# Fitting a nanobody to a Pythium Pleckstrin homology protein

This site posed a problem of mixed chemistry: oily side chains lay among charged groups and exposed loop backbone, and burying a polar group costs energy unless it finds a new partner. The target was a bacterial Pleckstrin homology domain-containing protein from Pythium, and the binder was a nanobody.

Target sequence: MKIGVVSDLTGGADICAPVTDLASLQALAFLAPSEGALLALSSAKEEYTFTNEALVTVTGASAMSTKRTVQRYEYQTHHLHALRFETCGVTDRDCELKFAMGRQEFSIDIAKAEQTTAQFYYRVLSELSRAQEEHLRQWDFAKLALDASVRATTVQDTSGGGKLLVEQTNALQEWYHTTFSTTNPRCYKSVLETALQRASST

Starting nanobody: DVQLVESGGGLVQPGGSLRLSCAASESPVSANFMAWYRQGPGEQRELVAVIFVLGSTSYADSVKGRFTISRDNAKNMVYLLMSNLRPEDTAVYYCNRFFDNPWGQGTQVTVSS

Predicted starting complex, target first:
């Protein structure tokens, strides 16, 4: 009999703990070659893995331990926000880590014995959220600057016809591509690794 | 559960060098954060160096420029190369996965003349 069976019998199958051996994560089978797990929480039924690029979740049906659903929430397109840590009271058996990734809300129950490590995870995720907010603001500012530049400039295509319009369109598309890539990175490796090291020092 | 065995400690003179080794038996060091910690007499255990899954390294300020963490994925080993050792580096050194309990026995490093 495995831990999952005992947890189901006691009602603790949804209570997560930090994963210390990242090699054990089911999520690893679904990562890109350049992707690596940086921190994770798991229970008998649920696995939450934060990589350098995404939150990857693996969830099982309550009665069926062999069927798993894998979901991926990329940092580039899913802002981690509304981060909240609810500490355990005297009578509580777990504490809670709550957040959203884009529109998806998460509430992760964490064993009371792991509260110190869960607070550490909160600090790391807080740094990720802040870095994403900074990038979102940079993208918003860049779009406003473009709008202001367009309003300040009057350009009419009266020569070359469609050729000049195509060139202007291509230049704008290149600007959008470059600016989006700069302000919406796919990888947050440096942010997360720095946060992990900093949080473990305190 | 991963078994980690530290070795390579010893007595060394100030300014000397040592290389500590950490052998992992069950889980790949390449798939984990691997770290060296130390605990001096009457002190709390402190993080010394970490090597992240993707290969980046980070060091405590007190050892930057003197210590180098590395790994050999084929041998499933992690190393700490300590150079220009000082008496304040005297401690028991532990290898562990980042955030893991429990701790091994460690390896004693003593720096004295």
């Amino acid at each position: 009999m495995k831990i999952g069976v005992v947890s189901d019998l006691t009602g603790g199958a949804d209570i997560c703990a930090p994963v210390t051996d990242l090699a054990s994560l089911q999520a690893l089978a679904f990562l890109a070659p350049s992707e690596g797990a940086l921190l994770a929480l798991s229970s008998a039924k649920e696995e939450y893995t934060f990589t350098n690029e995404a939150l990857v979740t693996v969830t099982g049906a309550s009665a069926m331990s062999t069927k798993r659903t894998v979901q991926r929430y990329e940092y580039q397109t899913h802002h981690l926000h509304a981060l909240r840590f609810e500490t355990c009271g005297v009578t509580d058996r777990d504490c809670e880590l709550k957040f959203a990734m884009g529109r998806q809300e998460f509430s992760i129950d964490i064993a009371k014995a792991e509260q110190t490590t869960a607070q550490f995870y909160y600090r790391v995720l807080s740094e990720l959220s802040r870095a994403q907010e900074e990038h979102l603001r940079q993208w918003d500012f860049a779009k406003l600057a473009l709008d202001a530049s367009v309003r300040a400039t009057t350009v009419q295509d009266t020569s070359g016809g469609g050729k000049l319009l195509v060139e202007q369109t291509n230049a704008l598309q290149e600007w959008y591509h470059t600016t989006f890539s700069t302000t919406n990175p796919r990888c947050y490796k440096s942010v997360l690794e720095t946060a992990l090291q900093r949080a473990s020092s305190t | 559960d991963v078994q980690l065995v530290e070795s390579g400690g010893g007595l060394v003179q100030p300014g000397g060098s040592l290389r500590l080794s950490c052998a992992a038996s069950e889980s790949p060091v390449s798939a984990n954060f691997m770290a060296w910690y130390r605990q001096g007499p009457g002190e709390q255990r402190e993080l010394v160096a970490v090597i992240f899954v993707l290969g980046s390294t980070s060091y405590a300020d007190s050892v930057k420029g003197r210590f180098t963490i590395s790994r050999d994925n084929a041998k499933n080993m992690v190393y700490l190369l300590m150079s220009n050792l000082r008496p304040e580096d005297t401690a028991v050194y532990y290898c562990n996965r980042f955030f893991d309990n429990p701790w091994g026995q460690g390896t004693q490093v003593t720096v004295s003349s």

Every structure and binding outcome here was predicted, not measured. Each round modified the parent, meaning the best design so far. Numbering runs sequentially along each chain, with no antibody scheme, and residues belong to the nanobody unless marked as the target's.

## Round 1: F99L and D100Y

Let's talk about F99L with D100Y: the pair was predicted to help binding and was kept. In CDR3, F99 had rested against target F120 and L196, whereas leucine met target T117 and Y121. D100 had touched target T20, but tyrosine found no stable partner. Nearby, R97 gained a hydrogen bond to the target's T20 backbone and F98 reached target F120, so the benefit may have come from the loop resettling.

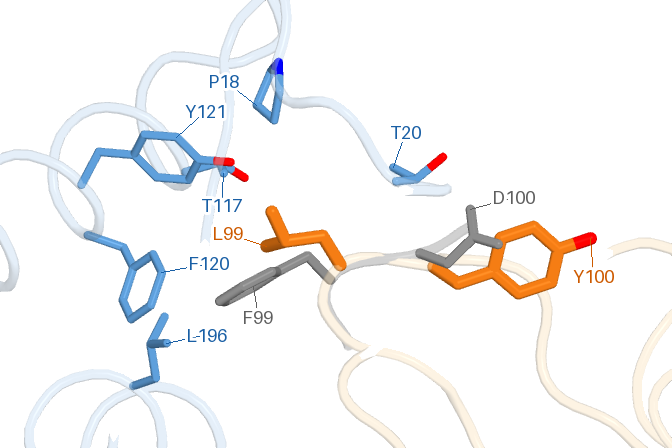
F99L and D100Y near target T20, T117, F120 and Y121, with old side chains gray, new ones orange and target residues blue. In every panel, a dashed line is a polar contact in that particular model; the description keeps to bonds found in a majority of the models.

## Round 2: V50Y and L54Q

Computed for V50Y with L54Q: much weaker binding, so the parent stayed. In CDR2, V50 had grazed target Q197, while L54 lay against target G36, N52 and K189. The variant could not be placed reliably. Added bulk at 50 or polarity at 54 could have been responsible.

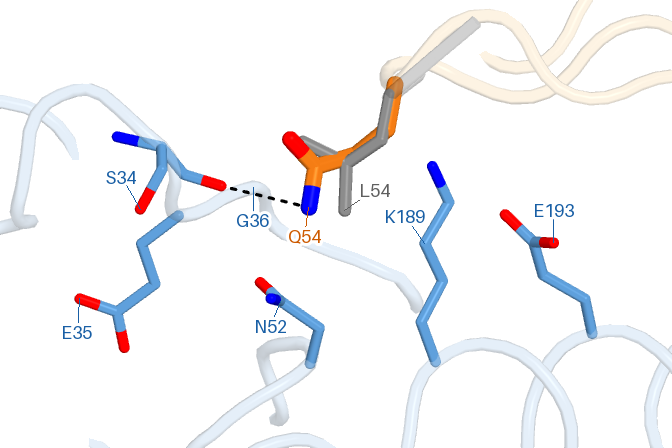
L54Q beside target G36, N52 and K189.

## Round 3: L54M and R97N

Variant L54M/R97N was modelled as an improved binder and became the parent. Methionine kept leucine's contacts and also reached target L38, plausibly because it is longer and more flexible while still nonpolar. In CDR3, N97 gave up arginine's contacts with target T20 and D21. CDR1 also rearranged, so neither change earned sole credit.

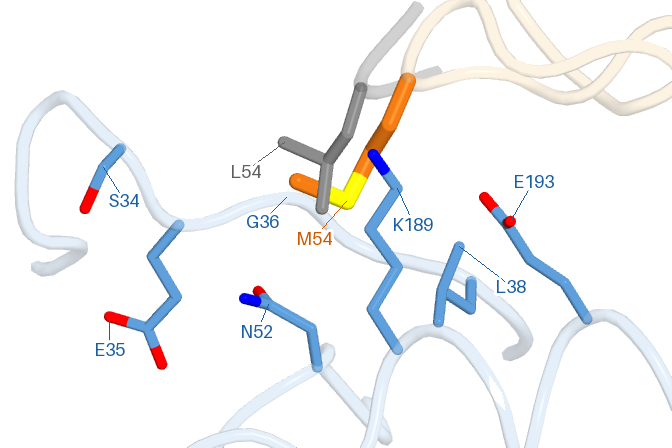
L54M among target G36, L38, N52 and K189.

## Round 4: N32Y and Y100W

Given N32Y and Y100W, the variant was expected to fall far short of the parent, and no dependable pose emerged. N32 in CDR1 had hydrogen-bonded to the target's V19 and T20 backbone, whereas Y100 had no lasting contact. Replacing a small, engaged amide with a ring seemed the likelier problem.

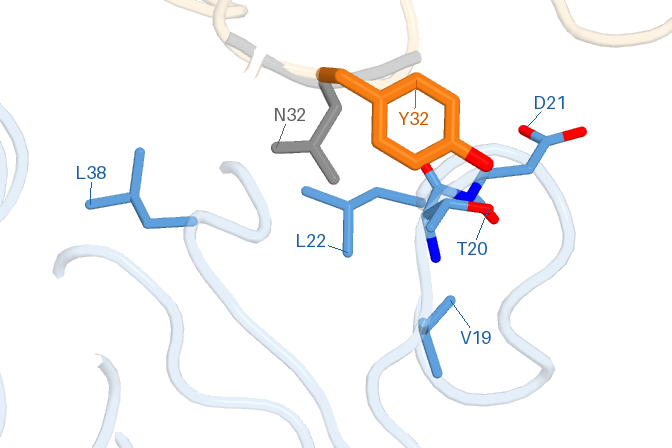
N32Y overlaid on the parent's pose near target V19, T20 and L22.

## Round 5: S56G and Y59M

The S56G/Y59M variant's predicted affinity decreased. Glycine removed the CDR2 hydroxyl that had hydrogen-bonded to target K189 and E193, while position 59 only brushed target Q197 before and after. The serine was the more plausible loss, since a hydroxyl can both accept from lysine and donate to glutamate.

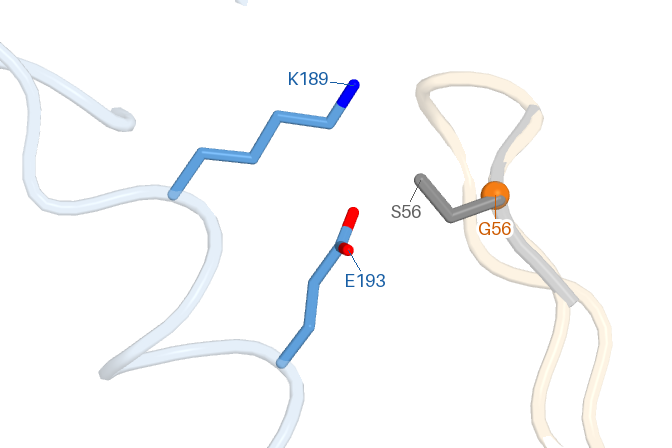
S56G beside target K189 and E193.

## Round 6: P28S and F52Y

Take P28S with F52Y, which was predicted to hurt binding badly. F52 in CDR2 had leaned on target E193 and L196. Tyrosine added a hydrogen bond to the target's E193 backbone but lost the leucine contact, perhaps a poor trade. In CDR1, S28 lost proline's faint touch on target D21, and N32 released the target's V19 backbone.

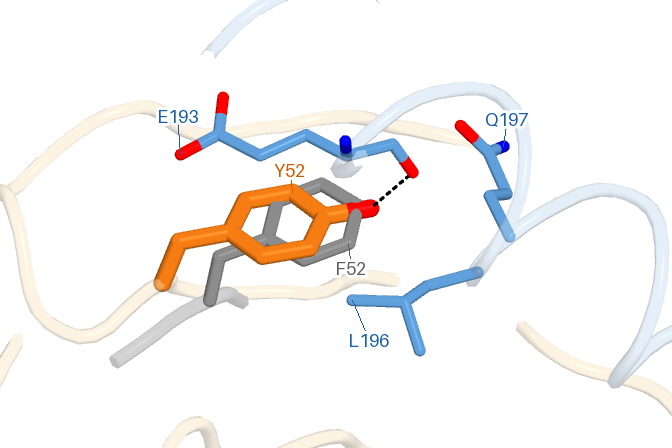
F52Y near target E193, L196 and Q197.

## Round 7: F33W and M54H

The calculation for F33W with M54H gave far weaker binding, with no trustworthy pose. F33 in CDR1 had contacted target F120 and L196, and M54 had fitted against target G36, L38, N52 and K189. Tryptophan may have been too large, or histidine too rigid and polar.

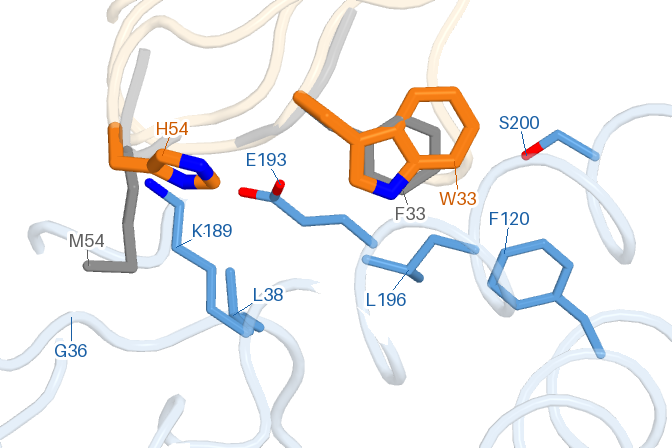
F33W and M54H overlaid on the parent's pose near target G36, L38, F120 and L196.

## Round 8: N32T and S58H

Variant N32T/S58H behaved in prediction as a severely compromised binder. N32 had held the target's V19 and T20 backbone, and S58 in CDR2 had hydrogen-bonded to target Q197. The nanobody now sat differently, with T32 skimming target S149 and H58 meeting target A171 and E174. The move suggested that one or both original residues helped position it.

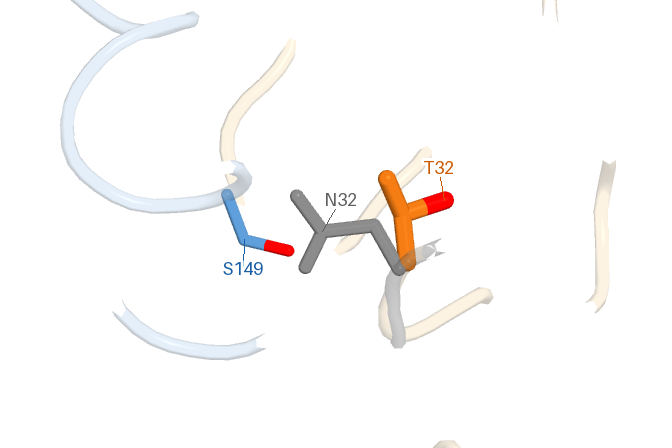
N32T near target S149, with the parent overlaid on the new pose.

## Round 9: F52Y and F98S

With F52Y and F98S, the variant was expected to trail the parent by a wide margin, and its placement was uncertain. F52 had covered target E193 and L196, and F98 in CDR3 had met target T116 and F120. Adding a hydroxyl to one ring and removing the other probably disturbed nonpolar packing.

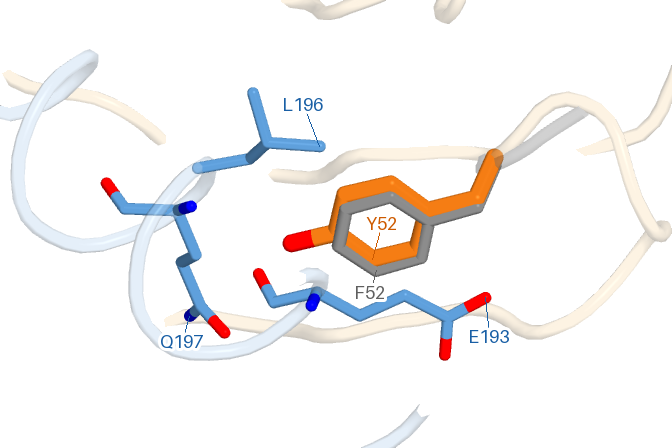
F52Y overlaid on the parent's pose beside target E193 and L196.

## Round 10: S27G and F52W

The S27G/F52W variant's computed affinity dropped sharply, leaving no reliable pose. S27 in CDR1 had scarcely reached target D21, so suspicion fell on fitting tryptophan where F52 met target E193 and L196. Glycine could also have loosened CDR1.

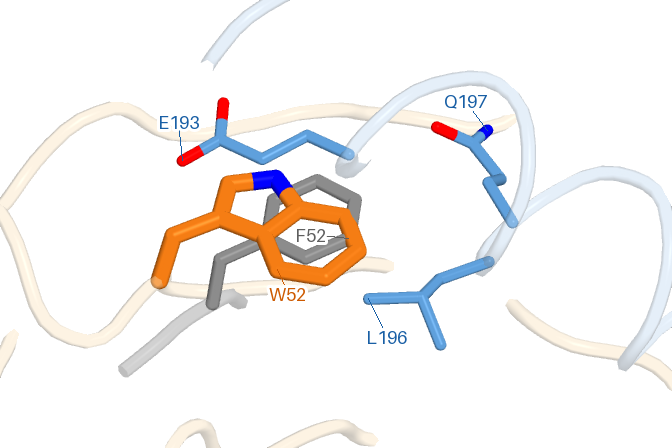
F52W beside target E193, L196 and Q197.

## Round 11: S27L and F33N

Consider S27L with F33N: these CDR1 changes were predicted to help binding and were carried forward. Leucine settled against target D21, which serine had only grazed. N33 exchanged the ring's contacts with target F120 and L196 for a hydrogen bond to the target's L38 backbone, a natural partner for an amide. N32 also gained a hydrogen bond to target D21. Either change could have driven the gain.

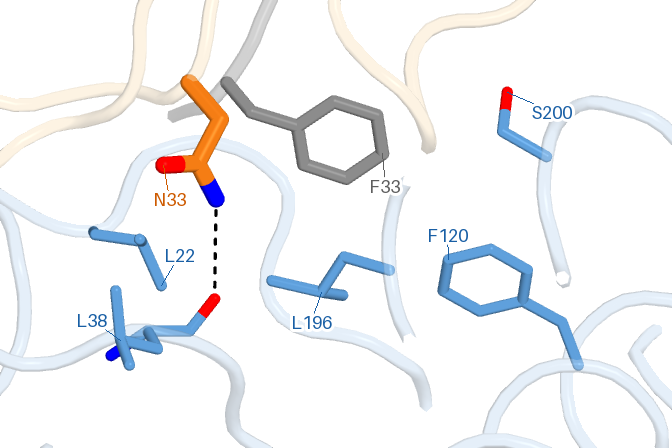
F33N among target L22, L38, F120 and L196.

## Round 12: N97D and F98Y

Computed for N97D with F98Y: far weaker binding. N97 had by now formed a hydrogen bond to the target's T20 backbone. Aspartate lost it and may have been repelled by target D21. Y98 retained contact with target L196 and S200 and added hydrogen bonds to the target's L196 and Q197 backbone, which did not rescue the pair.

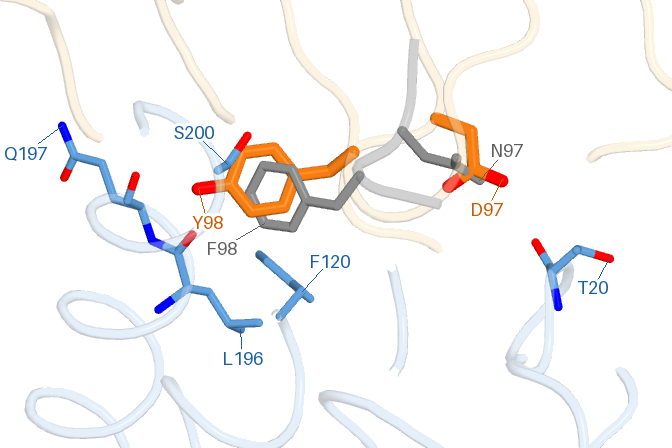
N97D and F98Y near target T20, L196, Q197 and S200.

## Round 13: N32Y and F52Y

Variant N32Y/F52Y was modelled as a much poorer binder with no settled pose. N32 had hydrogen-bonded to target D21 and the target's L22 backbone, while F52 lay on target E193 and L196. Each tyrosine had appeared in an earlier setback, though neither was tested alone.

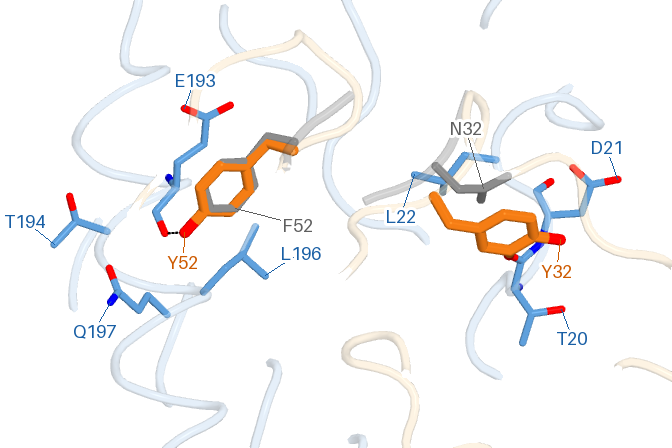
N32Y and F52Y near target D21, L22, E193 and L196.

## Round 14: F52I and F98V

Given F52I and F98V, binding was expected to fall well below the parent's, and no convincing complex formed. The original rings had shared target L196, with F52 also touching target E193 and F98 target S200. The replacements were still hydrophobic, suggesting that shape and reach mattered too.

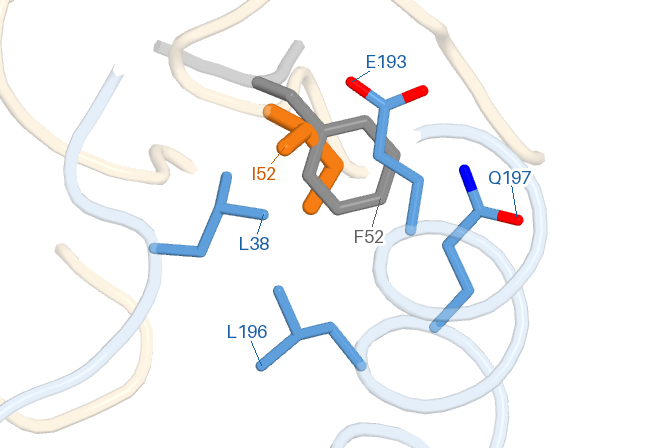
F52I near target L38, E193 and L196.

## Round 15: V53S and L99F

The V53S/L99F variant's predicted affinity increased, making it the parent. In CDR2, valine had only skimmed target L22 and A37, whereas serine's hydroxyl bonded to the target's A37 backbone. L99 had contacted target T20, F120 and Y121, and the restored phenylalanine lay against target T117 and F120. The new hydrogen bond, aromatic packing or both may have helped.

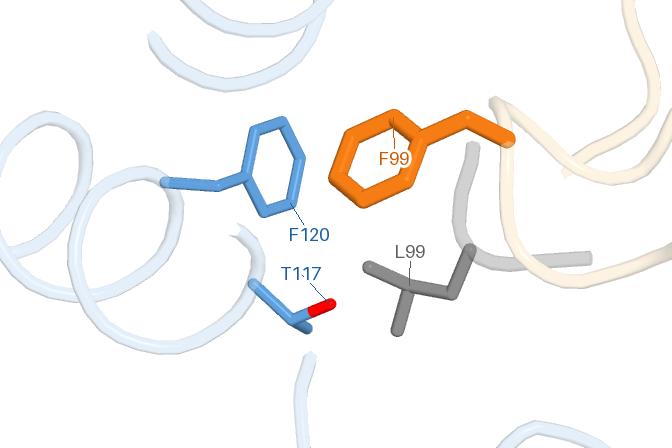
L99F beside target T117 and F120, with the previous parent overlaid on the new pose.

## Round 16: E26L and Y100F

Let's turn to E26L with Y100F: predicted binding hardly changed, so the parent stayed. In CDR1, L26 brushed target D21, where glutamate had made no stable contact. Y100 by now rested on target P18 and T20 and hydrogen-bonded to target Y121. Phenylalanine kept the packing, lost the bond and reached target F120, suggesting that the hydroxyl was dispensable.

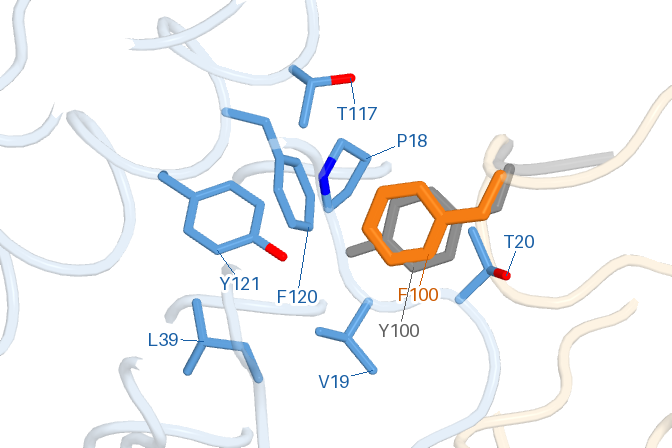
Y100F among target P18, T20, F120 and Y121.

## Round 17: S58H and F98S

For S58H with F98S, computed binding was much weaker and the pose unresolved. S58 had hydrogen-bonded to target Q197, and F98 had spanned target F120, L196 and S200. Serine probably could not cover that patch, and histidine may have fitted poorly at 58.

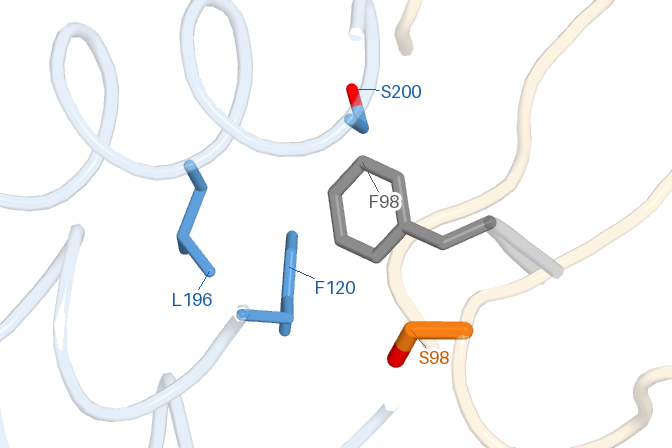
F98S overlaid on the parent's pose near target F120, L196 and S200.

## Round 18: F52L and S56G

Variant F52L/S56G was predicted to be a weaker binder. Leucine preserved contact with target E193 and L196 and added target Q197. Glycine lost serine's hydrogen bonds to target K189 and E193, though its backbone bonded to the latter. L47 and Y59 also released target Q197. As in round 5, the missing hydroxyl was a plausible cause.

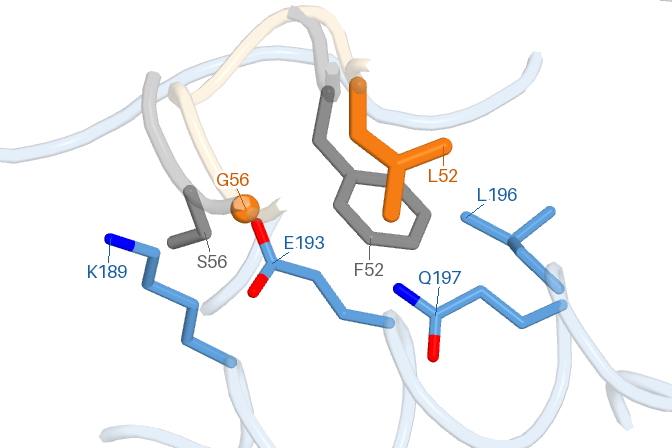
F52L and S56G near target K189, E193, L196 and Q197.

## What the predictions favor

The best design came from round 15 and was predicted to bind far better than the start. It carried S27L, F33N, V53S, L54M, R97N and D100Y, with position 99 back at phenylalanine.

Final nanobody: DVQLVESGGGLVQPGGSLRLSCAASELPVSANNMAWYRQGPGEQRELVAVIFSMGSTSYADSVKGRFTISRDNAKNMVYLLMSNLRPEDTAVYYCNNFFYNPWGQGTQVTVSS

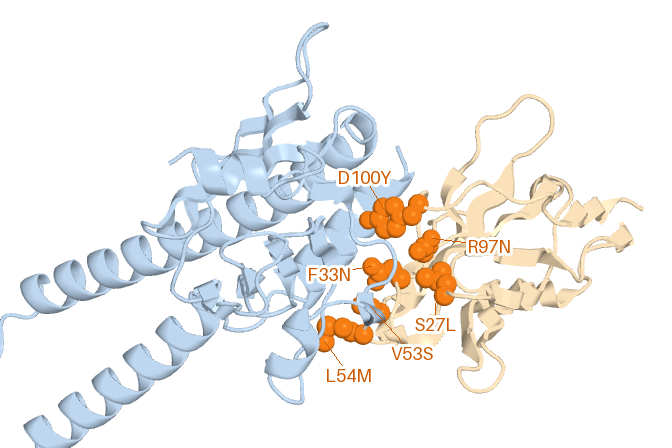
The final complex, with the target pale blue, the nanobody pale orange and changed side chains as orange spheres.

Because changes came in pairs, individual preferences remain inferences. On the target's helices, the predictions favor phenylalanines at 52 and 98 around target L196, with F99 against target T117 and F120. Small hydroxyls border that patch, S56 serving target K189 and E193, and S58 serving target Q197.

Along the target's loops and strand edge, they favor compact polar side chains that can bond to backbone: N32, N33, S53 and N97. A flexible nonpolar side chain suits 54, leucine fits at 27, and either tyrosine or phenylalanine serves at 100.

They disfavor the variants with tyrosine or threonine at 32, polar residues at 54, glycine at 56, histidine at 58 or aspartate at 97. Above all, they favor leaving F52 and F98 in place, since every variant that replaced either was predicted to bind less well.